Sequence edits in a minibinder against PqqD

The target is coenzyme PQQ synthesis protein D (PqqD) from Mucilaginibacter.

Target sequence: MGLFDFFSKSKPVYTPSTYFLNHDLKDKYFFRKMPFYYLNDEVGIVAMDNKAPRLITFDPWPQQIFLHATGKITTHDFLIEMASVYRGKVPERLDKTIIEELERLIKEEIVDIADEPNKINPEYLTPIKFNK

Starting binder sequence: NDEDFSEEQREELAEIYSELIDKGLIEPLSSDPKYSATSLVALIKLALSYTKDKEIYEEFSNRLMKVLREKKR

In silico complex, binder last:
Amino acid sequence: MGLFDFFSKSKPVYTPSTYFLNHDLKDKYFFRKMPFYYLNDEVGIVAMDNKAPRLITFDPWPQQIFLHATGKITTHDFLIEMASVYRGKVPERLDKTIIEELERLIKEEIVDIADEPNKINPEYLTPIKFNK
Amino acid sequence: NDEDFSEEQREELAEIYSELIDKGLIEPLSSDPKYSATSLVALIKLALSYTKDKEIYEEFSNRLMKVLREKKR
């Protein structure tokens, strides 16, 4: 039980749904289209849409999607990474939730997609600190 | 801290936040924005530093300053 359990590699295997595996977004890279602030631990990040102009606040999942929107990973890569942090059973709707929230961010032009890895605007790489 | 704000002050902060949403300065892609008073102050300050609308800035900065003066009492 002891040392073997500590180094166990027997986590349950996570398999995305057929819905996800057949989804057009599965193999798309996603990237931020705007800069953002880190406000505090409760709110997290706030995106700056300079075109509107408006500030955008997020629920936890769209916030995680935005934070990983570097253009370096696909939606599938992101799903696998997020699933890996669960100690027990992965929520059955995790993949659908990620698709729904990513689609919302695309519709709002907060995030965009590409068929290949791409560099985002350097201004969108790291959060701007807001002085209170 | 939230403990430094009265119920009336928290209600005014929430009202200012809601009005900034109505004016399009804040877009909540969030389903449960029950932020603490401290977080609302930070969000309102950020939105006001960002807006170029003089009338919005003057109205809401005055209302925010009134809340913050009452907190210090």
């Amino acid at each position: 039980m002891g040392l073997f359990d500590f180094f166990s590699k027997s986590k349950p295997v996570y398999t995305p749904s057929t819905y996800f595996l057949n989804h057009d977004l599965k193999d798309k890279y996603f990237f931020r289209k705007m800069p953002f602030y880190y406000l505090n631990d409760e709110v997290g990040i706030v995106a700056m849409d300079n075109k509107a102009p408006r500030l955008i606040t997020f629920d936890p999942w769209p916030q995680q999607i935005f934070l990983h929107a570097t253009g370096k990973i696909t939606t599938h890569d992101f799903l696998i990474e997020m699933a890996s942090v669960y100690r027990g059973k992965v929520p059955e709707r995790l993949d659908k939730t990620i698709i729904e929230e990513l689609e919302r961010l695309i519709k709002e032009e907060i995030v965009d997609i590409a068929d290949e890895p791409n560099k985002i605007n350097p201004e969108y790489l790291t959060p701007i600190k807001f002085n209170k | 801290n939230d403990e430094d704000f009265s119920e009336e002050q928290r209600e005014e902060l929430a009202e200012i936040y809601s009005e900034l949403i109505d004016k399009g300065l804040i877009e909540p892609l969030s389903s449960d924005p029950k932020y603490s008073a401290t977080s609302l102050v930070a969000l309102i300050k950020l939105a006001l530093s960002y807006t170029k609308d003089k009338e919005i800035y003057e109205e809401f900065s005055n209302r925010l300053m009134k809340v913050l003066r009452e907190k210090k009492r």

All structures and binding outcomes here are computational predictions, not laboratory measurements.

The first candidate, E27→K, is compared with the starting binder, and its predicted binding is better. Both residues pair their strand backbone with target L55 and T57 and rest against target R54. Lysine gives up a salt bridge to R54, placing like charges close together, but forms one with target E108, which may outweigh that cost. This candidate becomes the reference, the best design so far and the base for further edits.

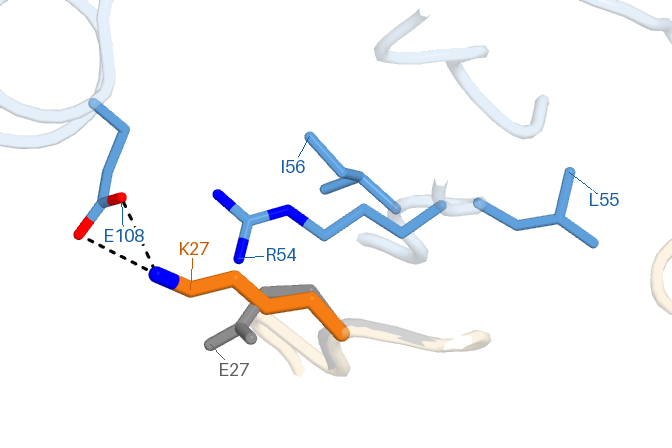
E27→K, with the old side chain gray, the new one orange, and target R54, L55, I56 and E108 blue. In every panel, a dashed line is a polar contact in that particular model; the text counts only contacts that most of the models share.

The loop edits L25→V and S31→G together improve predicted binding. V25 keeps the backbone hydrogen bond to target L55, while G31 loses the serine's side-chain bond to target D59 but keeps the backbone one. Binder L29 shifts from target I56 to I110, S30 from target T57 to R104, and L43 from target V43 to T57. This resettling may explain the gain, though neither edit can be credited alone. Both join K27 in the reference.

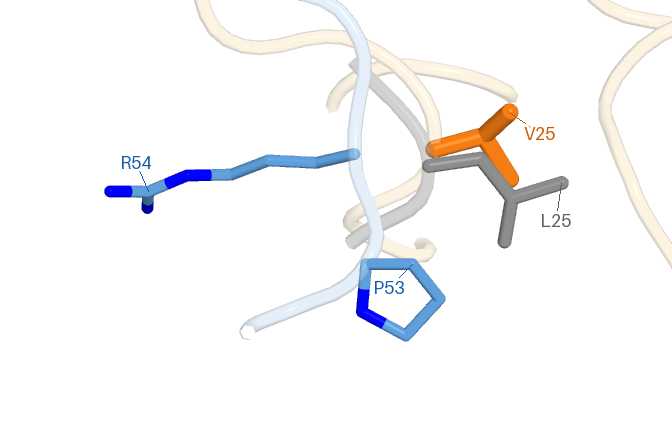
L25→V beside target P53 and R54.

D32→G leaves the modelled complex about as stable as the reference. The loop aspartate has no persistent target contact, and glycine adds a backbone hydrogen bond to target D59. That bond apparently adds little, and the edit is not kept.

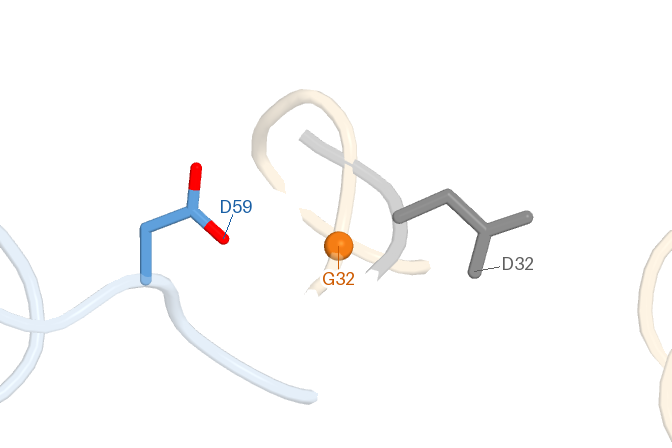
D32→G beside target D59.

When P28→M and Y50→H are introduced, predicted binding declines. Strand position 28 only grazes target T57 with either residue. In the binder's second helix, Y50 lies against target M48, P53, R54 and L55 and hydrogen-bonds to target N50 and the D49 backbone. Histidine keeps only M48 of these partners and bonds to target Y37 instead. Its polar ring may suit this largely nonpolar patch poorly, although the pair does not isolate it. Both edits are dropped.

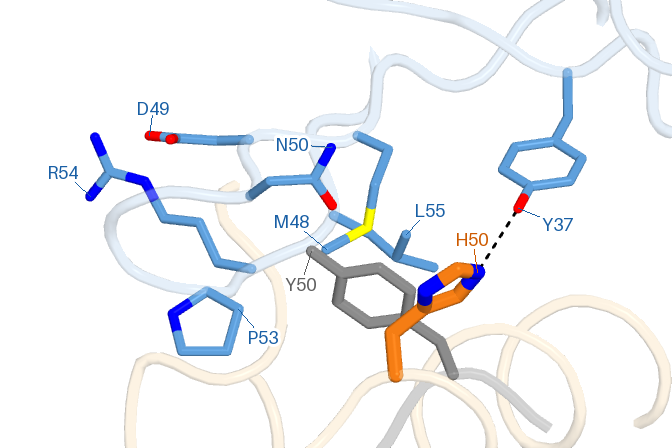
Y50→H among target Y37, M48, P53, R54 and L55.

A42→L with L46→A appears neutral in the predictions. In the second helix, position 42 exchanges target L39 for N40 and K132. Position 46 keeps target Y37 and F130 but loses L39, V46 and L55, while binder A47 picks up target L55. Gains and losses may balance, or neither may matter much. The reference stands.

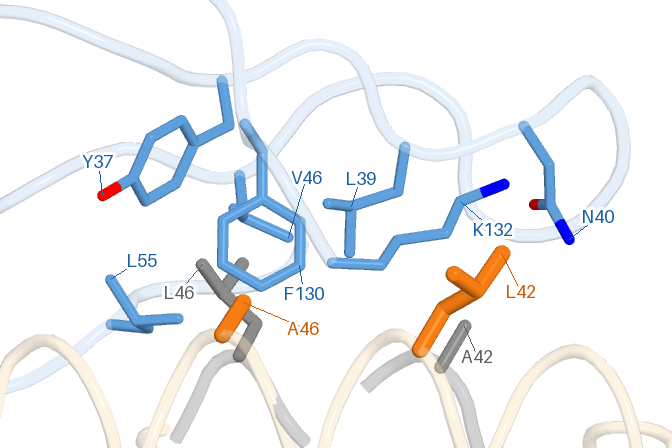
A42→L and L46→A with target Y37, L39, N40, V46, L55, F130 and K132.

Set against the reference, S30→G is predicted to bind equivalently. The loop serine touches target D59 and hydrogen-bonds to target R104, whereas glycine hardly reaches either. These side-chain contacts therefore seem dispensable, although S30 stays.

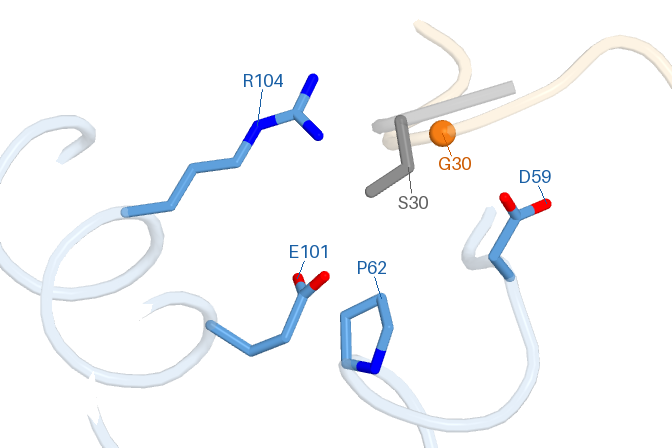
S30→G near target D59, P62, E101 and R104.

Combining D32→G with Y50→V does essentially nothing to predicted binding. G32 only brushes target D59, which gains a hydrogen bond from binder S30 and loses one from binder G31. Valine lacks the tyrosine's hydrogen bonds but still meets target M48 and L55, suggesting that this nonpolar contact is sufficient. Neither edit is retained.

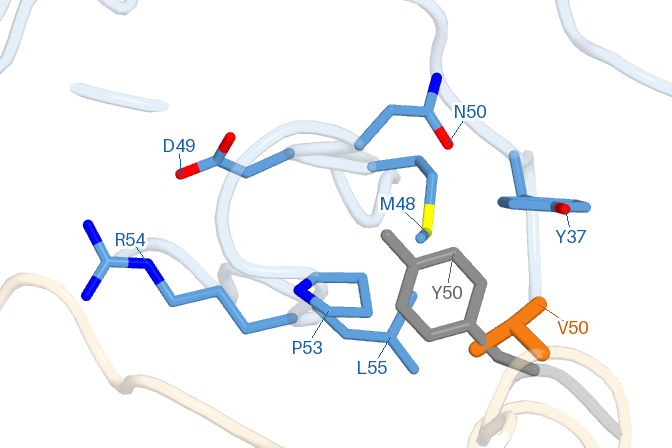
Y50→V among target M48, D49, N50, P53, R54 and L55.

L43→A with L46→Y strongly destabilizes the modelled complex. L43 sits against target L39 and T57, while alanine scarcely reaches L39. Y46 keeps target Y37, L55 and F130 but loses L39 and V46, and binder K45 leaves target F130. Both edited helix positions thus loosen their hold on target L39. A cavity at 43, a poorly accommodated hydroxyl at 46, or both could be responsible. The pair is rejected.

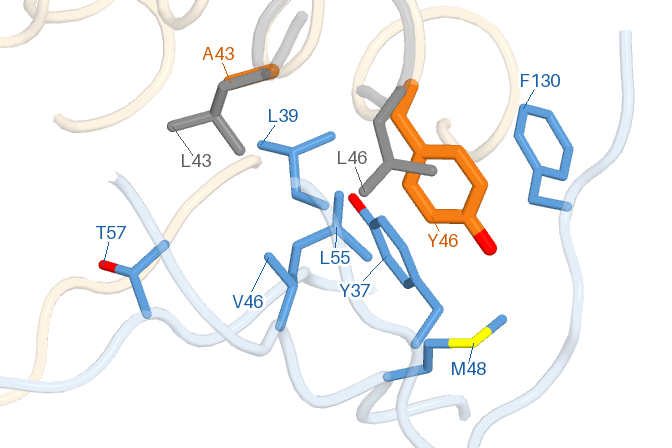
L43→A and L46→Y with target Y37, L39, V46, L55, T57 and F130.

With K27→R and L46→F in place, predicted binding holds steady. Arginine makes a salt bridge to target E108, which K27 no longer shows in the current reference, and remains near the positive charge of target R54. Phenylalanine covers much the same hydrophobic surface as leucine, exchanging target L39 for M48. An aromatic ring thus seems to fit at 46, but the reference is unchanged.

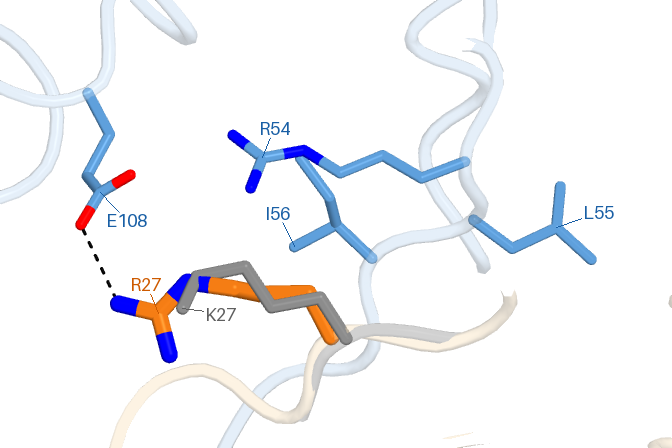
K27→R beside target R54, L55, I56 and E108.

The strand edits I26→L and L29→Y appear neutral for computed binding. L26 settles against target L55, which isoleucine only skims. Y29 preserves the leucine's contacts with target F58, R104, L105 and I110, and adds target P62 and hydrogen bonds to R104 and L105. Binder S30 and G31 meanwhile lose their bonds to target R104 and D59, respectively, possibly offsetting the additions. Neither edit is carried forward.

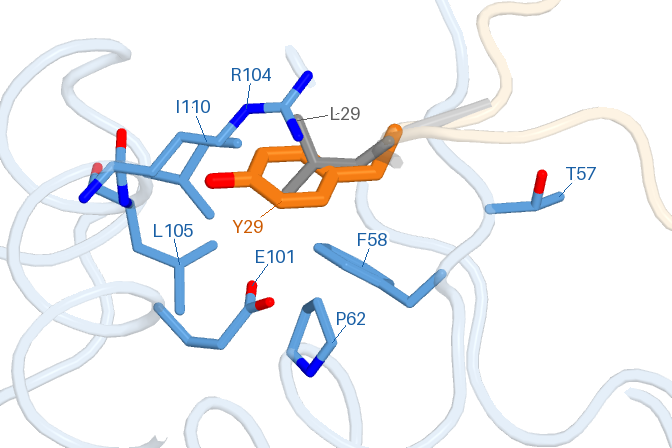
L29→Y among target F58, P62, R104, L105 and I110.

The candidate carrying A42→F and Y50→H is predicted to bind worse than the reference. F42 keeps target L39 and extends to target F130 and K132, while binder K45 loses F130. H50 again turns to target Y37 and away from P53, R54 and L55. Two weaker candidates now share this histidine, making it the likely cause, though it is not tested alone. Both edits are discarded.

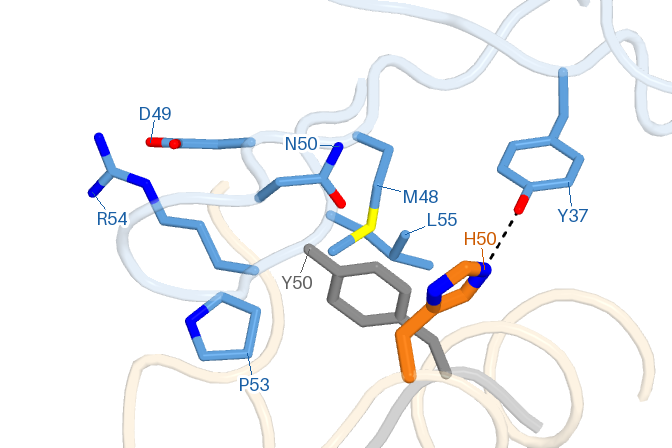
Y50→H with target Y37, M48, D49, N50 and L55.

Y50→V alone has essentially no effect on predicted binding. Valine retains target M48 and L55, and binder K52 takes up contact with target P53. Neither the ring nor the tyrosine's hydrogen bonds seem necessary, so the trouble with histidine more plausibly lies in its polarity or its departure from L55. The reference keeps Y50.

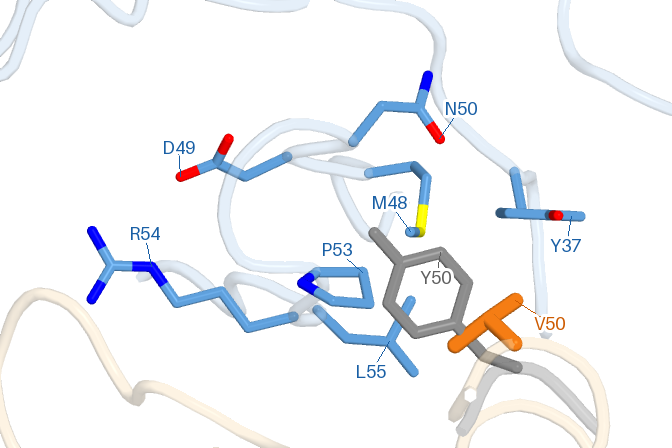
Y50→V with target Y37, M48, P53, R54 and L55.

L46→A alone leaves the predicted stability of the complex about the same. Leucine nestles among target Y37, L39, V46, L55 and F130, whereas alanine makes only glancing contacts. The contacts do not explain why this costs so little. The result suggests that the large decline with L43→A and L46→Y involves more than the loss of L46. The edit is not adopted.

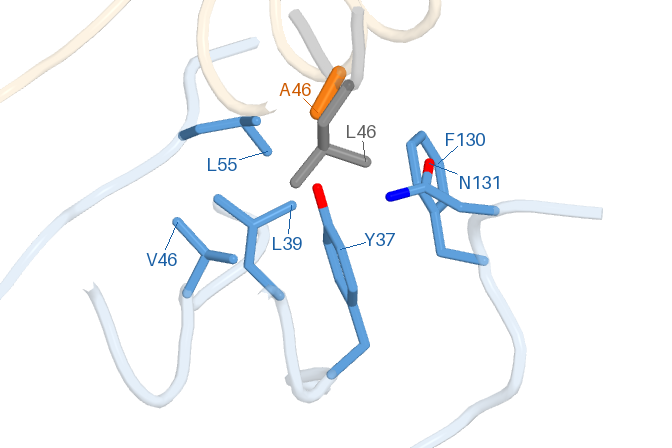
L46→A among target Y37, L39, V46, L55 and F130.

When K27→Y is introduced, expected binding stays level. Tyrosine preserves the backbone pairing, lies along target R54, I56 and E108, and hydrogen-bonds to E108. A positive charge at 27 is evidently not required, so the earlier gain may reflect removal of glutamate from the vicinity of acidic E108. K27 remains.

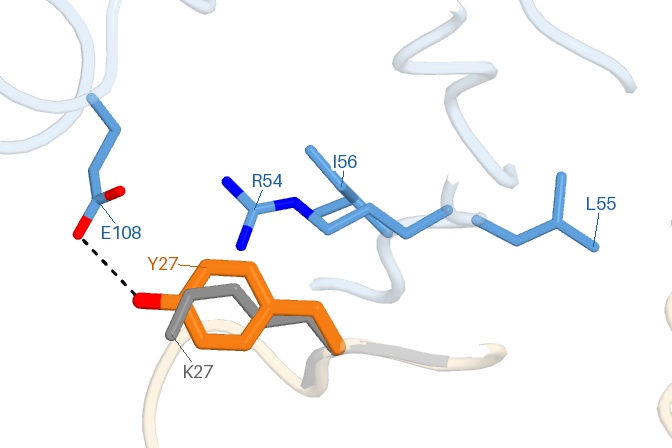
K27→Y beside target R54, L55, I56 and E108.

In the predictions, I26→L with Y50→F appears neutral. L26 again contacts target L55. Phenylalanine keeps the tyrosine's packing against target M48, P53, R54 and L55 without its hydrogen bonds, further evidence that the hydroxyl contributes little. Neither edit is kept.

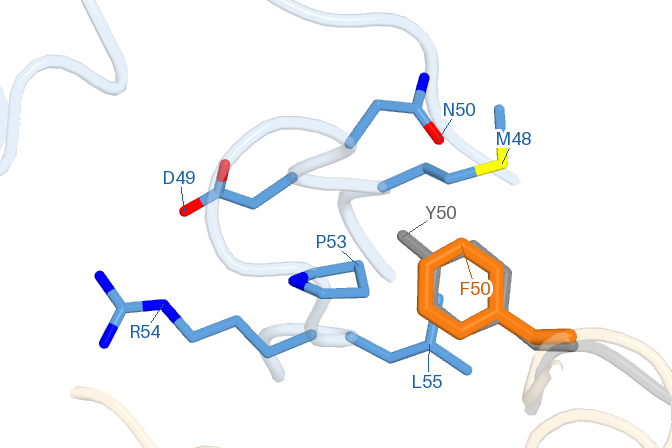
Y50→F among target M48, D49, N50, P53, R54 and L55.

Compared with the reference, Y50→M gives equivalent predicted binding. The flexible, nonpolar methionine lies against target M48, D49, R54 and L55. Binder L43 moves from target T57 to V43, and binder L46 loses target L39. The histidine candidates show the same two shifts, which are therefore unlikely to explain their decline alone. The reference stands.

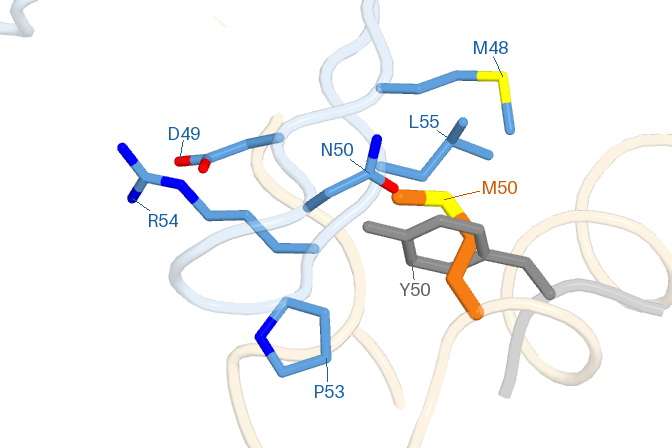
Y50→M among target M48, D49, N50, P53, R54 and L55.

K27→R on its own makes essentially no difference to modelled binding. Arginine keeps the backbone bonds to target L55 and T57 and adds the salt bridge to target E108, still close to target R54. Restoring that bridge apparently brings no net benefit, and lysine is retained.

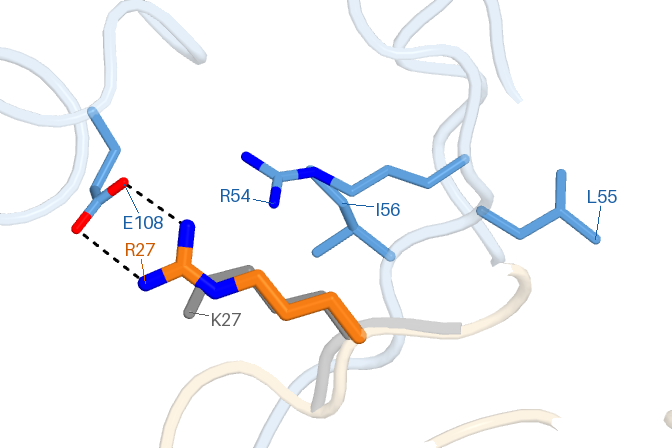
K27→R with target R54, L55, I56 and E108.

L29→I with K45→L leaves the computed complex about as stable as before. I29 keeps target I110, trades target F58, R104 and L105 for I56 and P62, and adds a backbone bond to target D59. In the helix, L45 loses the lysine's contact with target F130 and finds no lasting replacement. Both changes seem tolerated, but neither is adopted.

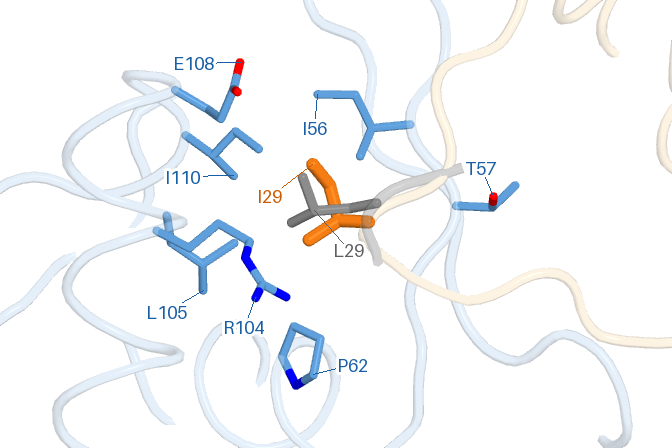
L29→I among target I56, T57, P62, R104, L105 and I110.

The best design overall carries E27→K, L25→V and S31→G. It is predicted to bind better than the start, and its interface is modelled with confidence.

Final binder sequence: NDEDFSEEQREELAEIYSELIDKGVIKPLSGDPKYSATSLVALIKLALSYTKDKEIYEEFSNRLMKVLREKKR

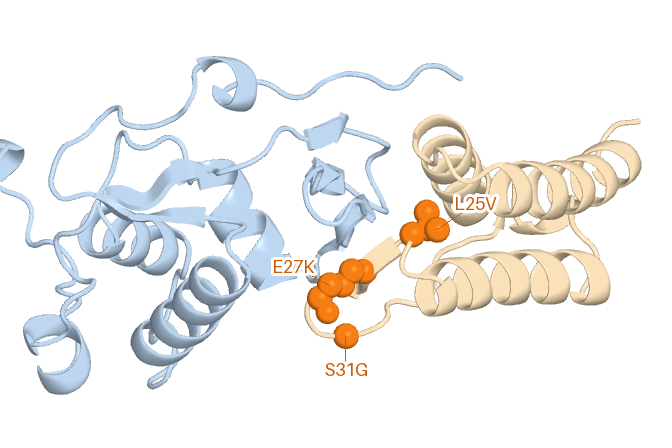
The final complex, with the target pale blue, the binder pale orange and the side chains that differ from the start as orange spheres.

The predictions favor a binder whose backbone at positions 25, 27 and 29 pairs with the target strand at L55 and T57. At 27, lysine is preferred to glutamate, and arginine or tyrosine serves about as well as lysine. Position 29 suits a sizeable hydrophobic side chain directed toward target I110. V25 and G31 are favored as a pair. Binder S36 and S39 hydrogen-bond to target E42, but their importance is untested.

Along the second helix, positions 43, 46 and 50 cover the target's nonpolar surface around Y37, L39, M48 and L55. The predictions favor keeping leucine at 43 and accept leucine, phenylalanine or alanine at 46. Position 50 does best with a side chain that reaches both target M48 and L55, as tyrosine, phenylalanine, methionine and valine do. Extra hydrogen bonds and salt bridges bring little predicted gain beyond this. The changes to avoid are a return to glutamate at 27, probably histidine at 50, and above all L43→A combined with L46→Y.